Mutations in a minibinder against an Archaeoglobus methyltransferase

A phenylalanine on a β-strand of the target lies against the first helix of a 73-residue minibinder, whose acidic loop and second helix face a patch of arginines. The target is methylated-DNA--[protein]-cysteine S-methyltransferase from Archaeoglobus sp., possibly a single domain of it. All structures and binding outcomes here come from computation, not experiment.

Target sequence: MFSIFWNGMYFNVVARERVKRAFFSKNPVFGYEKSELSEKVERYFRGERVEFDCDFELDLPDFTVRVLERTKEIPYGEITTYGRLAEELGTSPRAIGRALGRNPVPVLIPCHRVVSRRGIGGYSEGIEIKKALLRLEGVELP

Starting binder: QEERERLFYELMDALQEIMYALDKLEKILENPEDDDDDDDEEDREEKMAEYMRMLIKAAKAAEKIFKMLISQQ

Co-folded model of the target and the binder:
């Protein structure tokens, strides 16, 4: 597991063999182990285009996993909407939002790249963090 | 010593789960500005309950492991 300082807070990743959780907080997690993943996360927060292809422990309902797997396909620096994902998956934008709100590994599965038609939408880690992530990726916010 | 090291790592895992659950609960309480939908209140309540259950489970695990570590001294 590891913590990376960015934007005035820590981005934490909890993993043993597979990545279990990621989250932002005021305090780092206990311990720090350098890894290929920790170096990729450092590069990401420096503004580099990186692809996260780590193995996740997703103990979630099948629908939620399907939404998260589709979300992984959204390229760095690009966005889509809840409505477009809903059309692709045969569901409602609300169901997409609920599934994304249960993402245990934000950033690594880039739910911040899913926005509302009328604005940025919600984010379980906080709207200001979502804005900062999109700016980091070079996305112009409305 | 080997058992003690294993219990220490298990305690650390439980403490990390506590930190995670508390952080998620705090964020739910601080972020009422998600897109306006009355059904989101039911979802918000369900998420809070999930994290509360996670917190309780992890706290009980941490207490049990801590007691085992003390008994080895």
């Amino acid at each position: 597991m590891f913590s990376i300082f960015w934007n005035g807070m820590y981005f934490n990743v909890v993993a043993r063999e597979r990545v279990k959780r990621a989250f932002f907080s005021k305090n780092p997690v206990f311990g720090y182990e350098k890894s290929e993943l920790s170096e990729k996360v450092e590069r990401y927060f420096r503004g580099e285009r990186v692809e996260f292809d780590c193995d996740f422990e997703l103990d979630l309902p099948d629908f939620t996993v399907r939404v998260l797997e589709r979300t992984k396909e959204i390229p760095y620096g690009e966005i889509t909407t809840y409505g477009r994902l809903a059309e692709e998956l045969g569901t409602s934008p609300r169901a997409i939002g609920r599934a994304l709100g249960r993402n245990p590994v934000p950033v690594l599965i880039p739910c911040h790249r899913v926005v509302s038609r009328r604005g940025i939408g919600g984010y379980s880690e906080g709207i200001e963090i979502k804005k900062a992530l999109l700016r980091l990726e070079g996305v112009e916010l409305p | 010593q080997e058992e003690r090291e294993r219990l220490f790592y298990e305690l650390m895992d439980a403490l990390q789960e506590i930190m995670y659950a508390l952080d998620k609960l705090e964020k739910i309480l601080e972020n009422p500005e998600d897109d306006d939908d009355d059904d989101d209140e039911e979802d918000r309540e369900e998420k809070m309950a999930e994290y509360m259950r996670m917190l309780i489970k992890a706290a009980k695990a941490a207490e049990k492991i801590f007691k085992m570590l003390i008994s080895q001294q």

Each candidate is made from, and compared with, the best design so far, called the template. All mutations are in the binder.

1. With Asp13Glu + Leu15Val + Asp37Asn + Asp39Glu, the binder's predicted hold loosens. In the template, first-helix Asp13 pairs with target Arg16, Leu15 grazes target Phe30, and loop residues Asp37 and Asp39 pair with target Arg94. Altered reach or charge may disturb these salt bridges, but the candidate cannot be placed reliably.

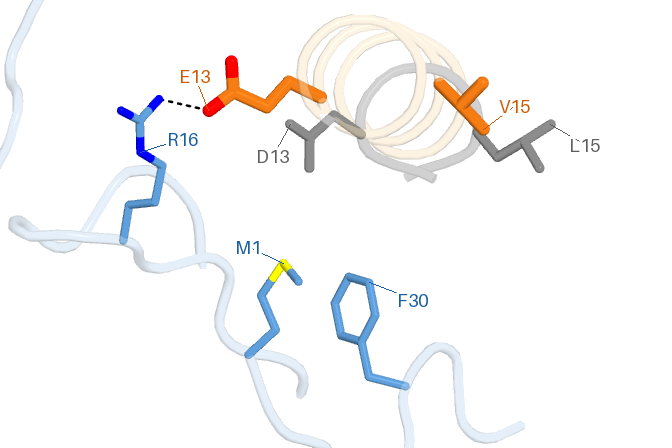
Asp13Glu + Leu15Val near target Met1, Arg16 and Phe30, with old side chains gray, new ones orange and target residues blue. Here and below, any dashes link polar atoms that lie close in one sampled model; the text counts only contacts that most of the models share.

2. From what the model says, Asp13Asn + Asp43Glu likely diminishes binding. Asn13 lacks the charge that pairs with target Arg16, while Glu43 lengthens a second-helix side chain that bridges target Arg98 and Arg102. The docking is uncertain, and either could be responsible.

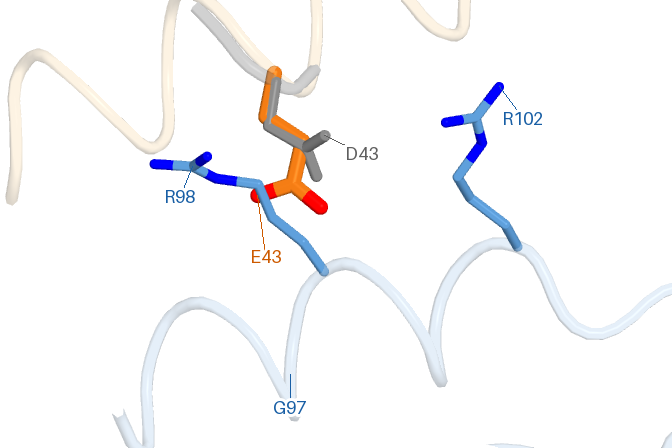
Asp43Glu beside target Gly97, Arg98 and Arg102.

3. Tyr20Phe + Glu46Asp likely gives a poorer binder than the template. Tyr20 rests on target Arg21 and Phe23, and Glu46 pairs with target Arg98 and Arg102. No dependable complex emerges, although losing a hydroxyl or shortening the acid could spoil the fit.

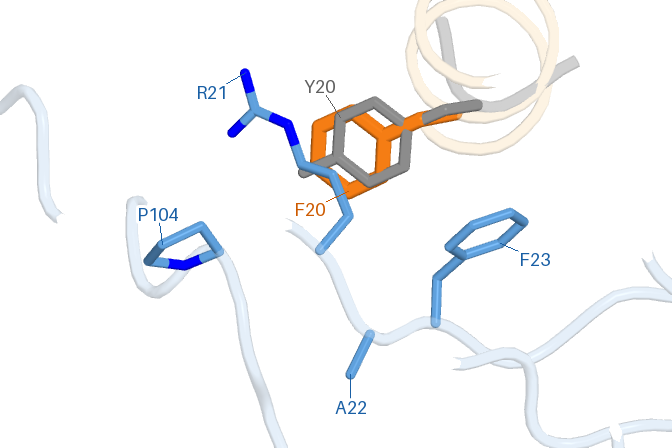
Tyr20Phe beside target Arg21 and Phe23.

4. Carrying Gln16Trp + Asp23Val, the binder is essentially unchanged in predicted binding. Trp16 keeps target Met1 and Phe30 but loses Val29. Val23 still touches target Phe23 and removes a negative charge near target Glu125. Any benefit may be offset elsewhere, as binder Asp43 trades target Arg102 for Arg94 and binder Lys47 leaves Arg102.

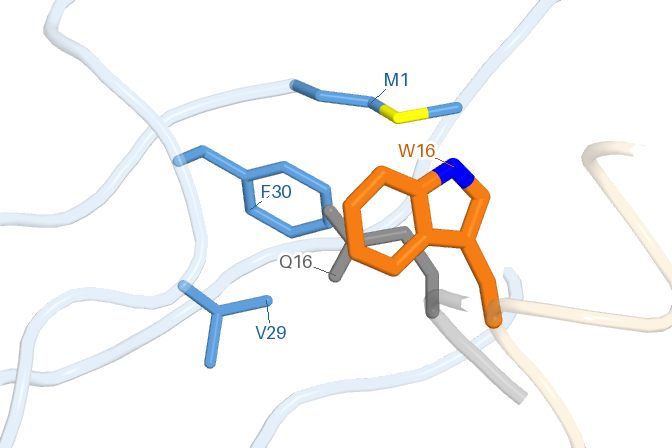
Gln16Trp beside target Met1, Val29 and Phe30.

5. Tyr20Gln + Asp23Tyr is predicted to be strongly affinity-reducing. Both original residues, in the first helix, lie against target Phe23. Removing one ring and adding another a turn away may disrupt that packing, though the new arrangement is unresolved.

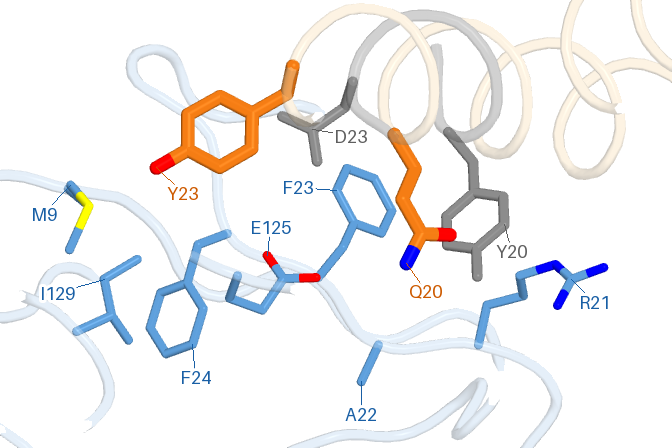
Tyr20Gln + Asp23Tyr near target Arg21, Phe23, Phe24 and Glu125.

6. With Asp13Lys + Glu50Ser, the modelled hold loosens greatly. Lys13 puts a positive charge where an acid meets target Arg16, and Ser50 cannot form the second helix's salt bridge to target Arg102. No trustworthy pose results, plausibly because charge complementarity suffers on both helices.

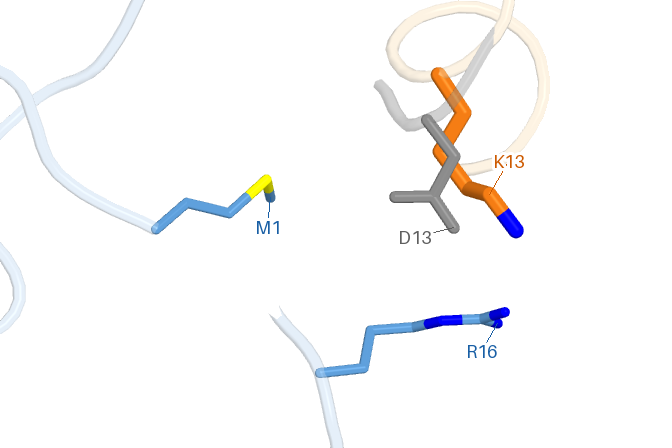
Asp13Lys near target Met1 and Arg16.

7. The model suggests that Glu33Asp + Asp35Glu + Asp37Phe + Asp39Glu has little effect on binding. Loop positions 33 and 35 make no lasting contact before or after. Phe37 exchanges a salt bridge with target Arg94 for packing on target Tyr82, while Glu39 gives up target Arg94 and Arg98. The aromatic contact may compensate for these losses.

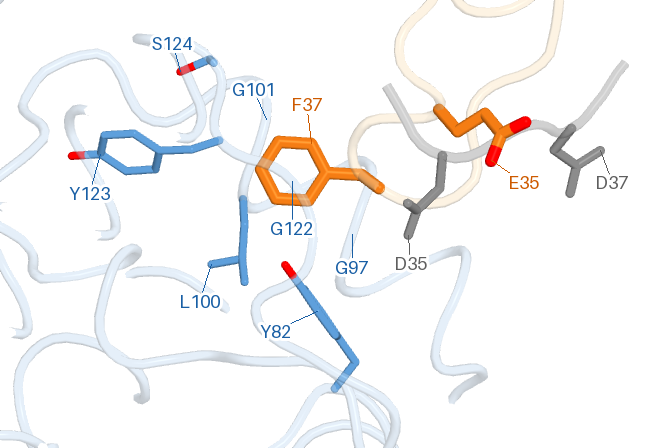
Asp37Phe + Asp35Glu near target Tyr82, Gly97 and Tyr123, with the old binder superposed on the new pose.

8. Asp13Met + Asp37Phe likely gives a much poorer binder. The salt bridges to target Arg16 and Arg94 made by these aspartates become impossible, and the binder's position is uncertain. Since Phe37 is tolerated in candidate 7, Met13 is the likelier cause, although the loops differ.

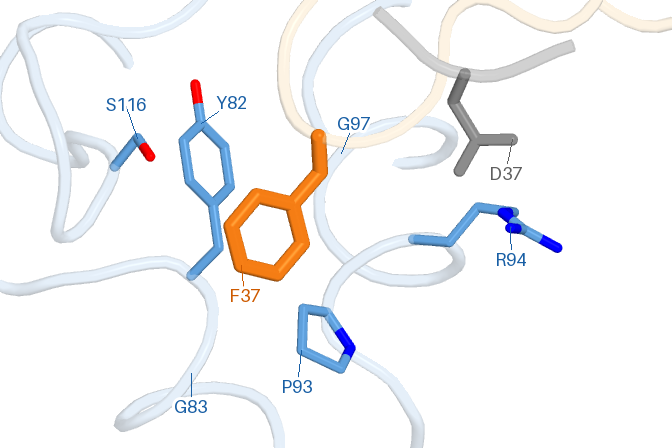
Asp37Phe near target Tyr82, Pro93 and Arg94, with the candidate superposed on the template's pose.

9. Carrying Tyr9Trp + Glu17Pro, the binder is impaired in predicted binding. Tyr9 only brushes target Arg16, whereas Glu17 pairs with target Arg21. Proline removes that charge and may distort the first helix, but there is no reliable structure to confirm this.

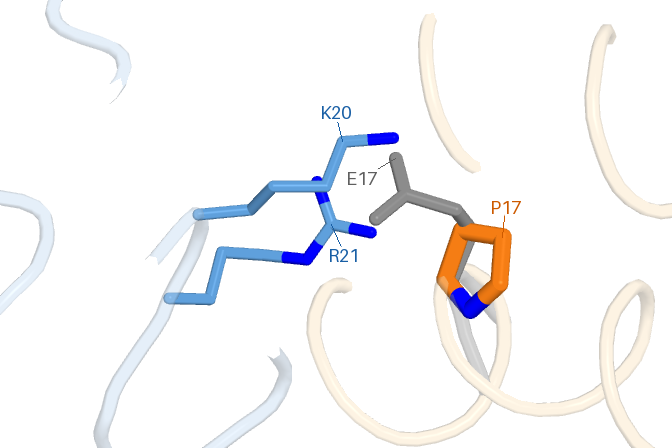
Glu17Pro beside target Lys20 and Arg21.

10. Asp23Asn + Met54Ile is computed to be affinity-enhancing. Asn23 stays against target Phe23, removes the like charge near target Glu125 and adds a hydrogen bond to the backbone of target Phe24. Second-helix Ile54 largely withdraws from target Arg21, while binder Asp34 gains target Ile127. The hydrogen bond, which Val23 lacks, is a plausible contributor, though not isolated. This candidate becomes the template.

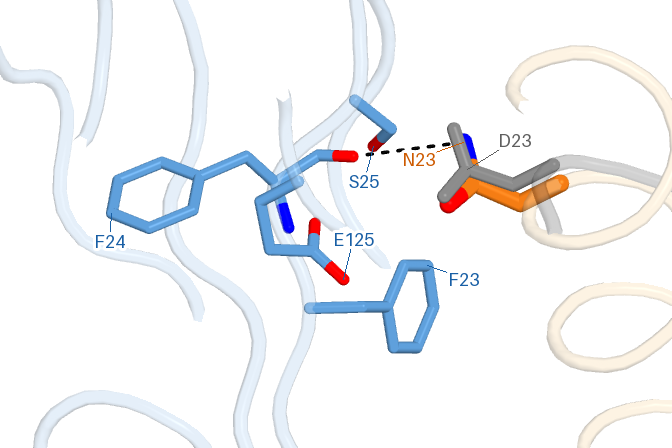
Asp23Asn beside target Phe23, Phe24 and Glu125.

11. With Asp13Pro + Leu15Ala + Met19Ala + Lys24Pro, the expected hold loosens sharply. In the template, Asp13 pairs with target Arg16, Met19 covers target Phe23 and Val29, and Lys24 bonds to target Ser124 and Glu125. The alanines trim hydrophobic surface and the prolines probably damage the first helix. The model finds no convincing placement.

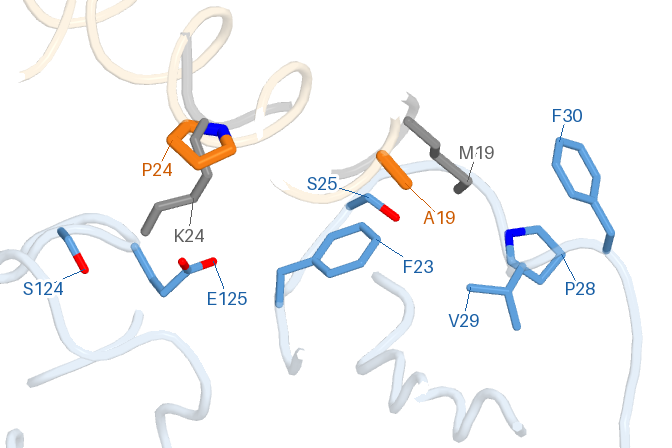
Met19Ala + Lys24Pro near target Phe23, Val29 and Glu125, with the candidate superposed on the template's pose.

12. According to the model, Glu17Phe + Lys27Ala likely diminishes binding greatly. Glu17 pairs with target Lys20 and Arg21, and Lys27 links the first helix to target Glu125 and the Phe24 backbone. Neither replacement can supply these polar bonds, which may explain why the complex is poorly defined.

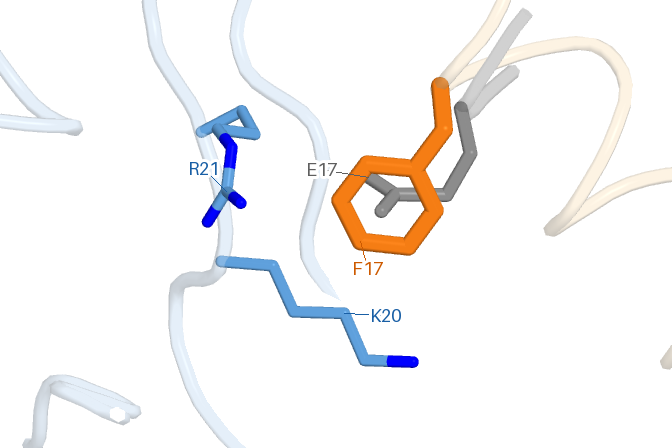
Glu17Phe beside target Lys20 and Arg21.

13. Asp36Thr + Asp37Tyr likely gives a much better binder. Neither loop aspartate holds a steady contact in the current template. Thr36 just reaches target Gly122, while Tyr37 settles against target Tyr82, Pro93, Arg94 and Gly97. A flat ring suits this helical surface, where glycine leaves room, and probably supplies most of the gain. Target Arg98 also switches its salt bridge from binder Asp43 to Glu42. Both mutations are carried forward.

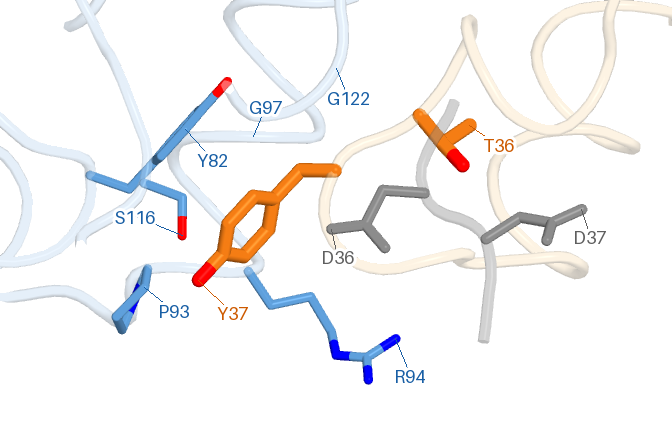
Asp37Tyr + Asp36Thr near target Tyr82, Pro93, Arg94 and Gly122, with the old binder superposed on the new pose.

14. Carrying Gln16Asn + Lys47Arg, the binder is about level in predicted binding. Gln16 touches target Met1, whereas the shorter Asn16 nestles against target Val14, Val29 and Phe30 and hydrogen-bonds to the Phe30 backbone. Arg47 keeps contact with target Arg102 but brings like charges close, and binder Glu42 loses target Arg98. These effects may cancel, and the template stays.

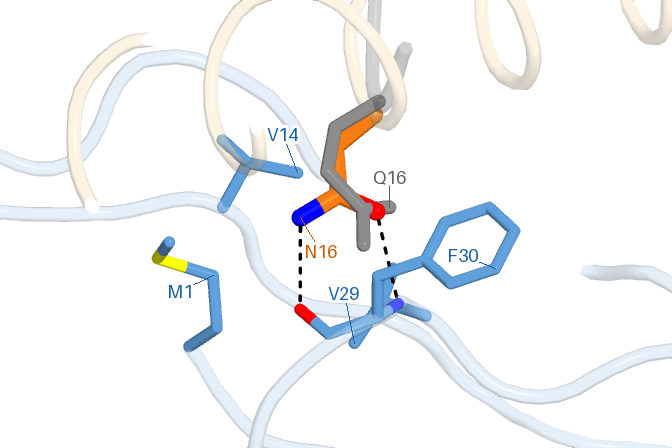
Gln16Asn among target Met1, Val14, Val29 and Phe30.

15. Glu5Lys + Tyr9Arg + Gln16Asn + Glu63Ile is predicted to be affinity-enhancing. Asn16 makes the same contacts as in candidate 14, now with Lys47 retained, and binder Leu15 and Met19 close onto target Phe30. Positions 5 and 63 remain off the interface, and Arg9 loses the backbone hydrogen bond between Tyr9 and target Arg16. Asn16 is the most direct explanation, although the others could act indirectly. All four enter the template.

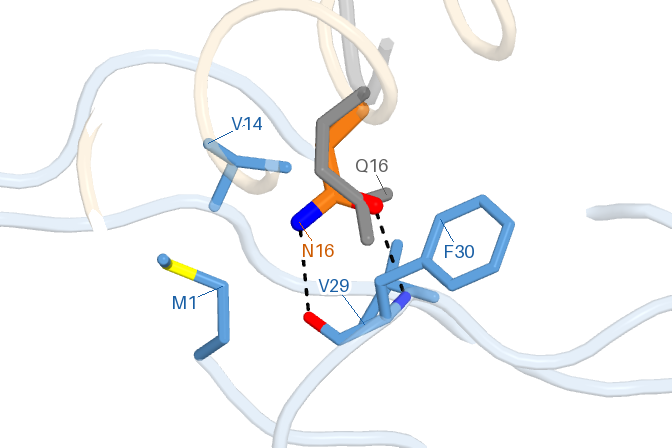
Gln16Asn near target Met1, Val14, Val29 and Phe30.

16. With Glu17Leu + Lys27Gly + Asp34Ser + Asp40Ala, the computed hold loosens markedly. Leu17 forfeits the salt bridges to target Lys20 and Arg21, and Gly27 loses target Phe24 and Glu125. In the loop, Ser34 leaves target Tyr123, Gly126 and Ile127, and Ala40 releases target Arg94 and Arg98. A new bridge from binder Asp39 to target Arg94 apparently cannot compensate.

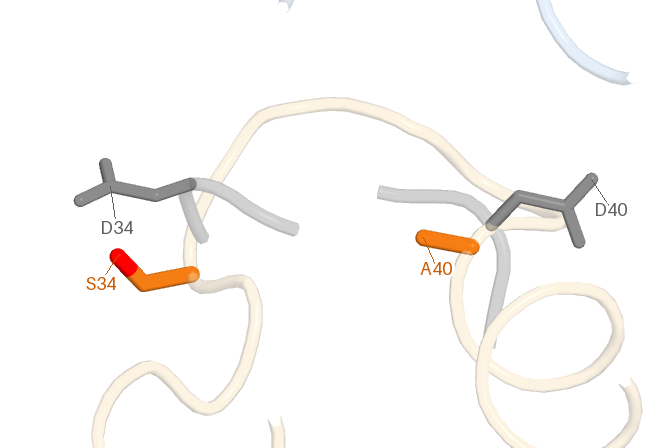
Asp34Ser + Asp40Ala, with the old binder superposed on the new pose and no target residue close enough to draw.

17. From what the model says, Glu17Arg + Tyr37Phe likely diminishes binding substantially. Phe37 touches the same target residues as Tyr37. Arg17 lies against target Arg21 but loses the salt bridges to it and to Lys20, and binder Asn16, Met19 and Lys24 also shed contacts. Charge reversal is the likelier cause, though a role for the tyrosine hydroxyl is not excluded.

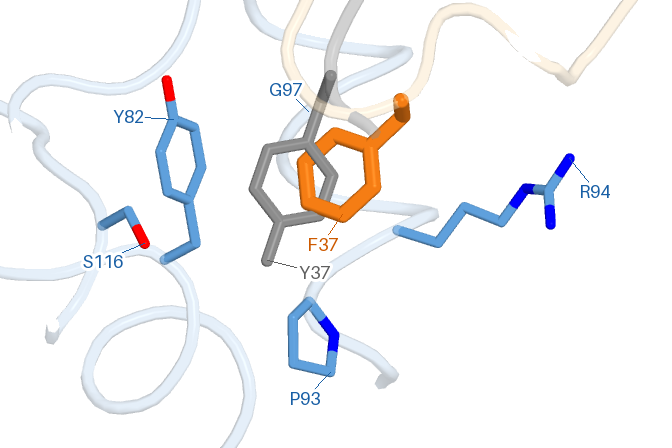
Tyr37Phe against target Tyr82, Pro93, Arg94 and Gly97.

The best design overall is candidate 15, which has a confidently modelled interface and is predicted to bind far better than the start. It carries Glu5Lys + Tyr9Arg + Gln16Asn + Asp23Asn + Asp36Thr + Asp37Tyr + Met54Ile + Glu63Ile.

Final binder: QEERKRLFRELMDALNEIMYALNKLEKILENPEDDTYDDDEEDREEKMAEYMRILIKAAKAAIKIFKMLISQQ

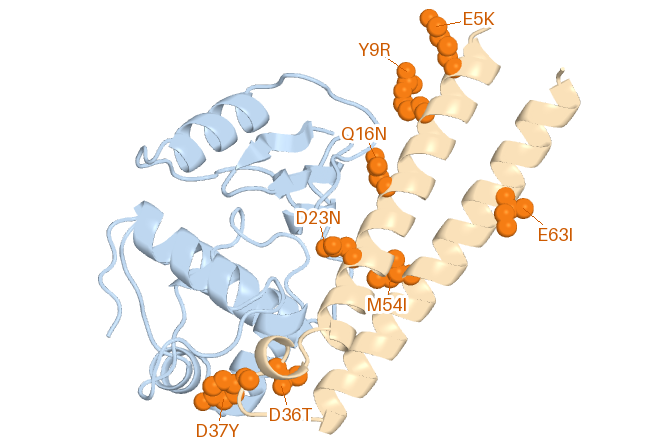
The whole final complex, with the target pale blue, the binder pale orange and side chains that differ from the start as orange spheres.

Along the binder's first helix, the predictions favor hydrophobic Met12, Leu15 and Met19 around target Phe30, and Tyr20 against target Arg21 and Phe23. Small amides suit positions 16 and 23, where asparagine hydrogen-bonds to the target backbone. In the loop, the largest predicted gain comes with Tyr37 beside target Tyr82 and Pro93, while binder Asp34 meets the target segment from Tyr123 to Ile127.

The predictions also favor matched charges: binder Asp13 and Glu17 facing target Arg16, Lys20 and Arg21; binder Lys24 and Lys27 facing target Glu125; and binder acids at 40, 43, 46 and 50 facing target Arg94, Arg98 and Arg102. They disfavor prolines in the first helix and loss or reversal of these charges. Every candidate altering Asp13 or Glu17 is predicted to bind worse, even one with glutamate at 13, although no mutation is tested alone.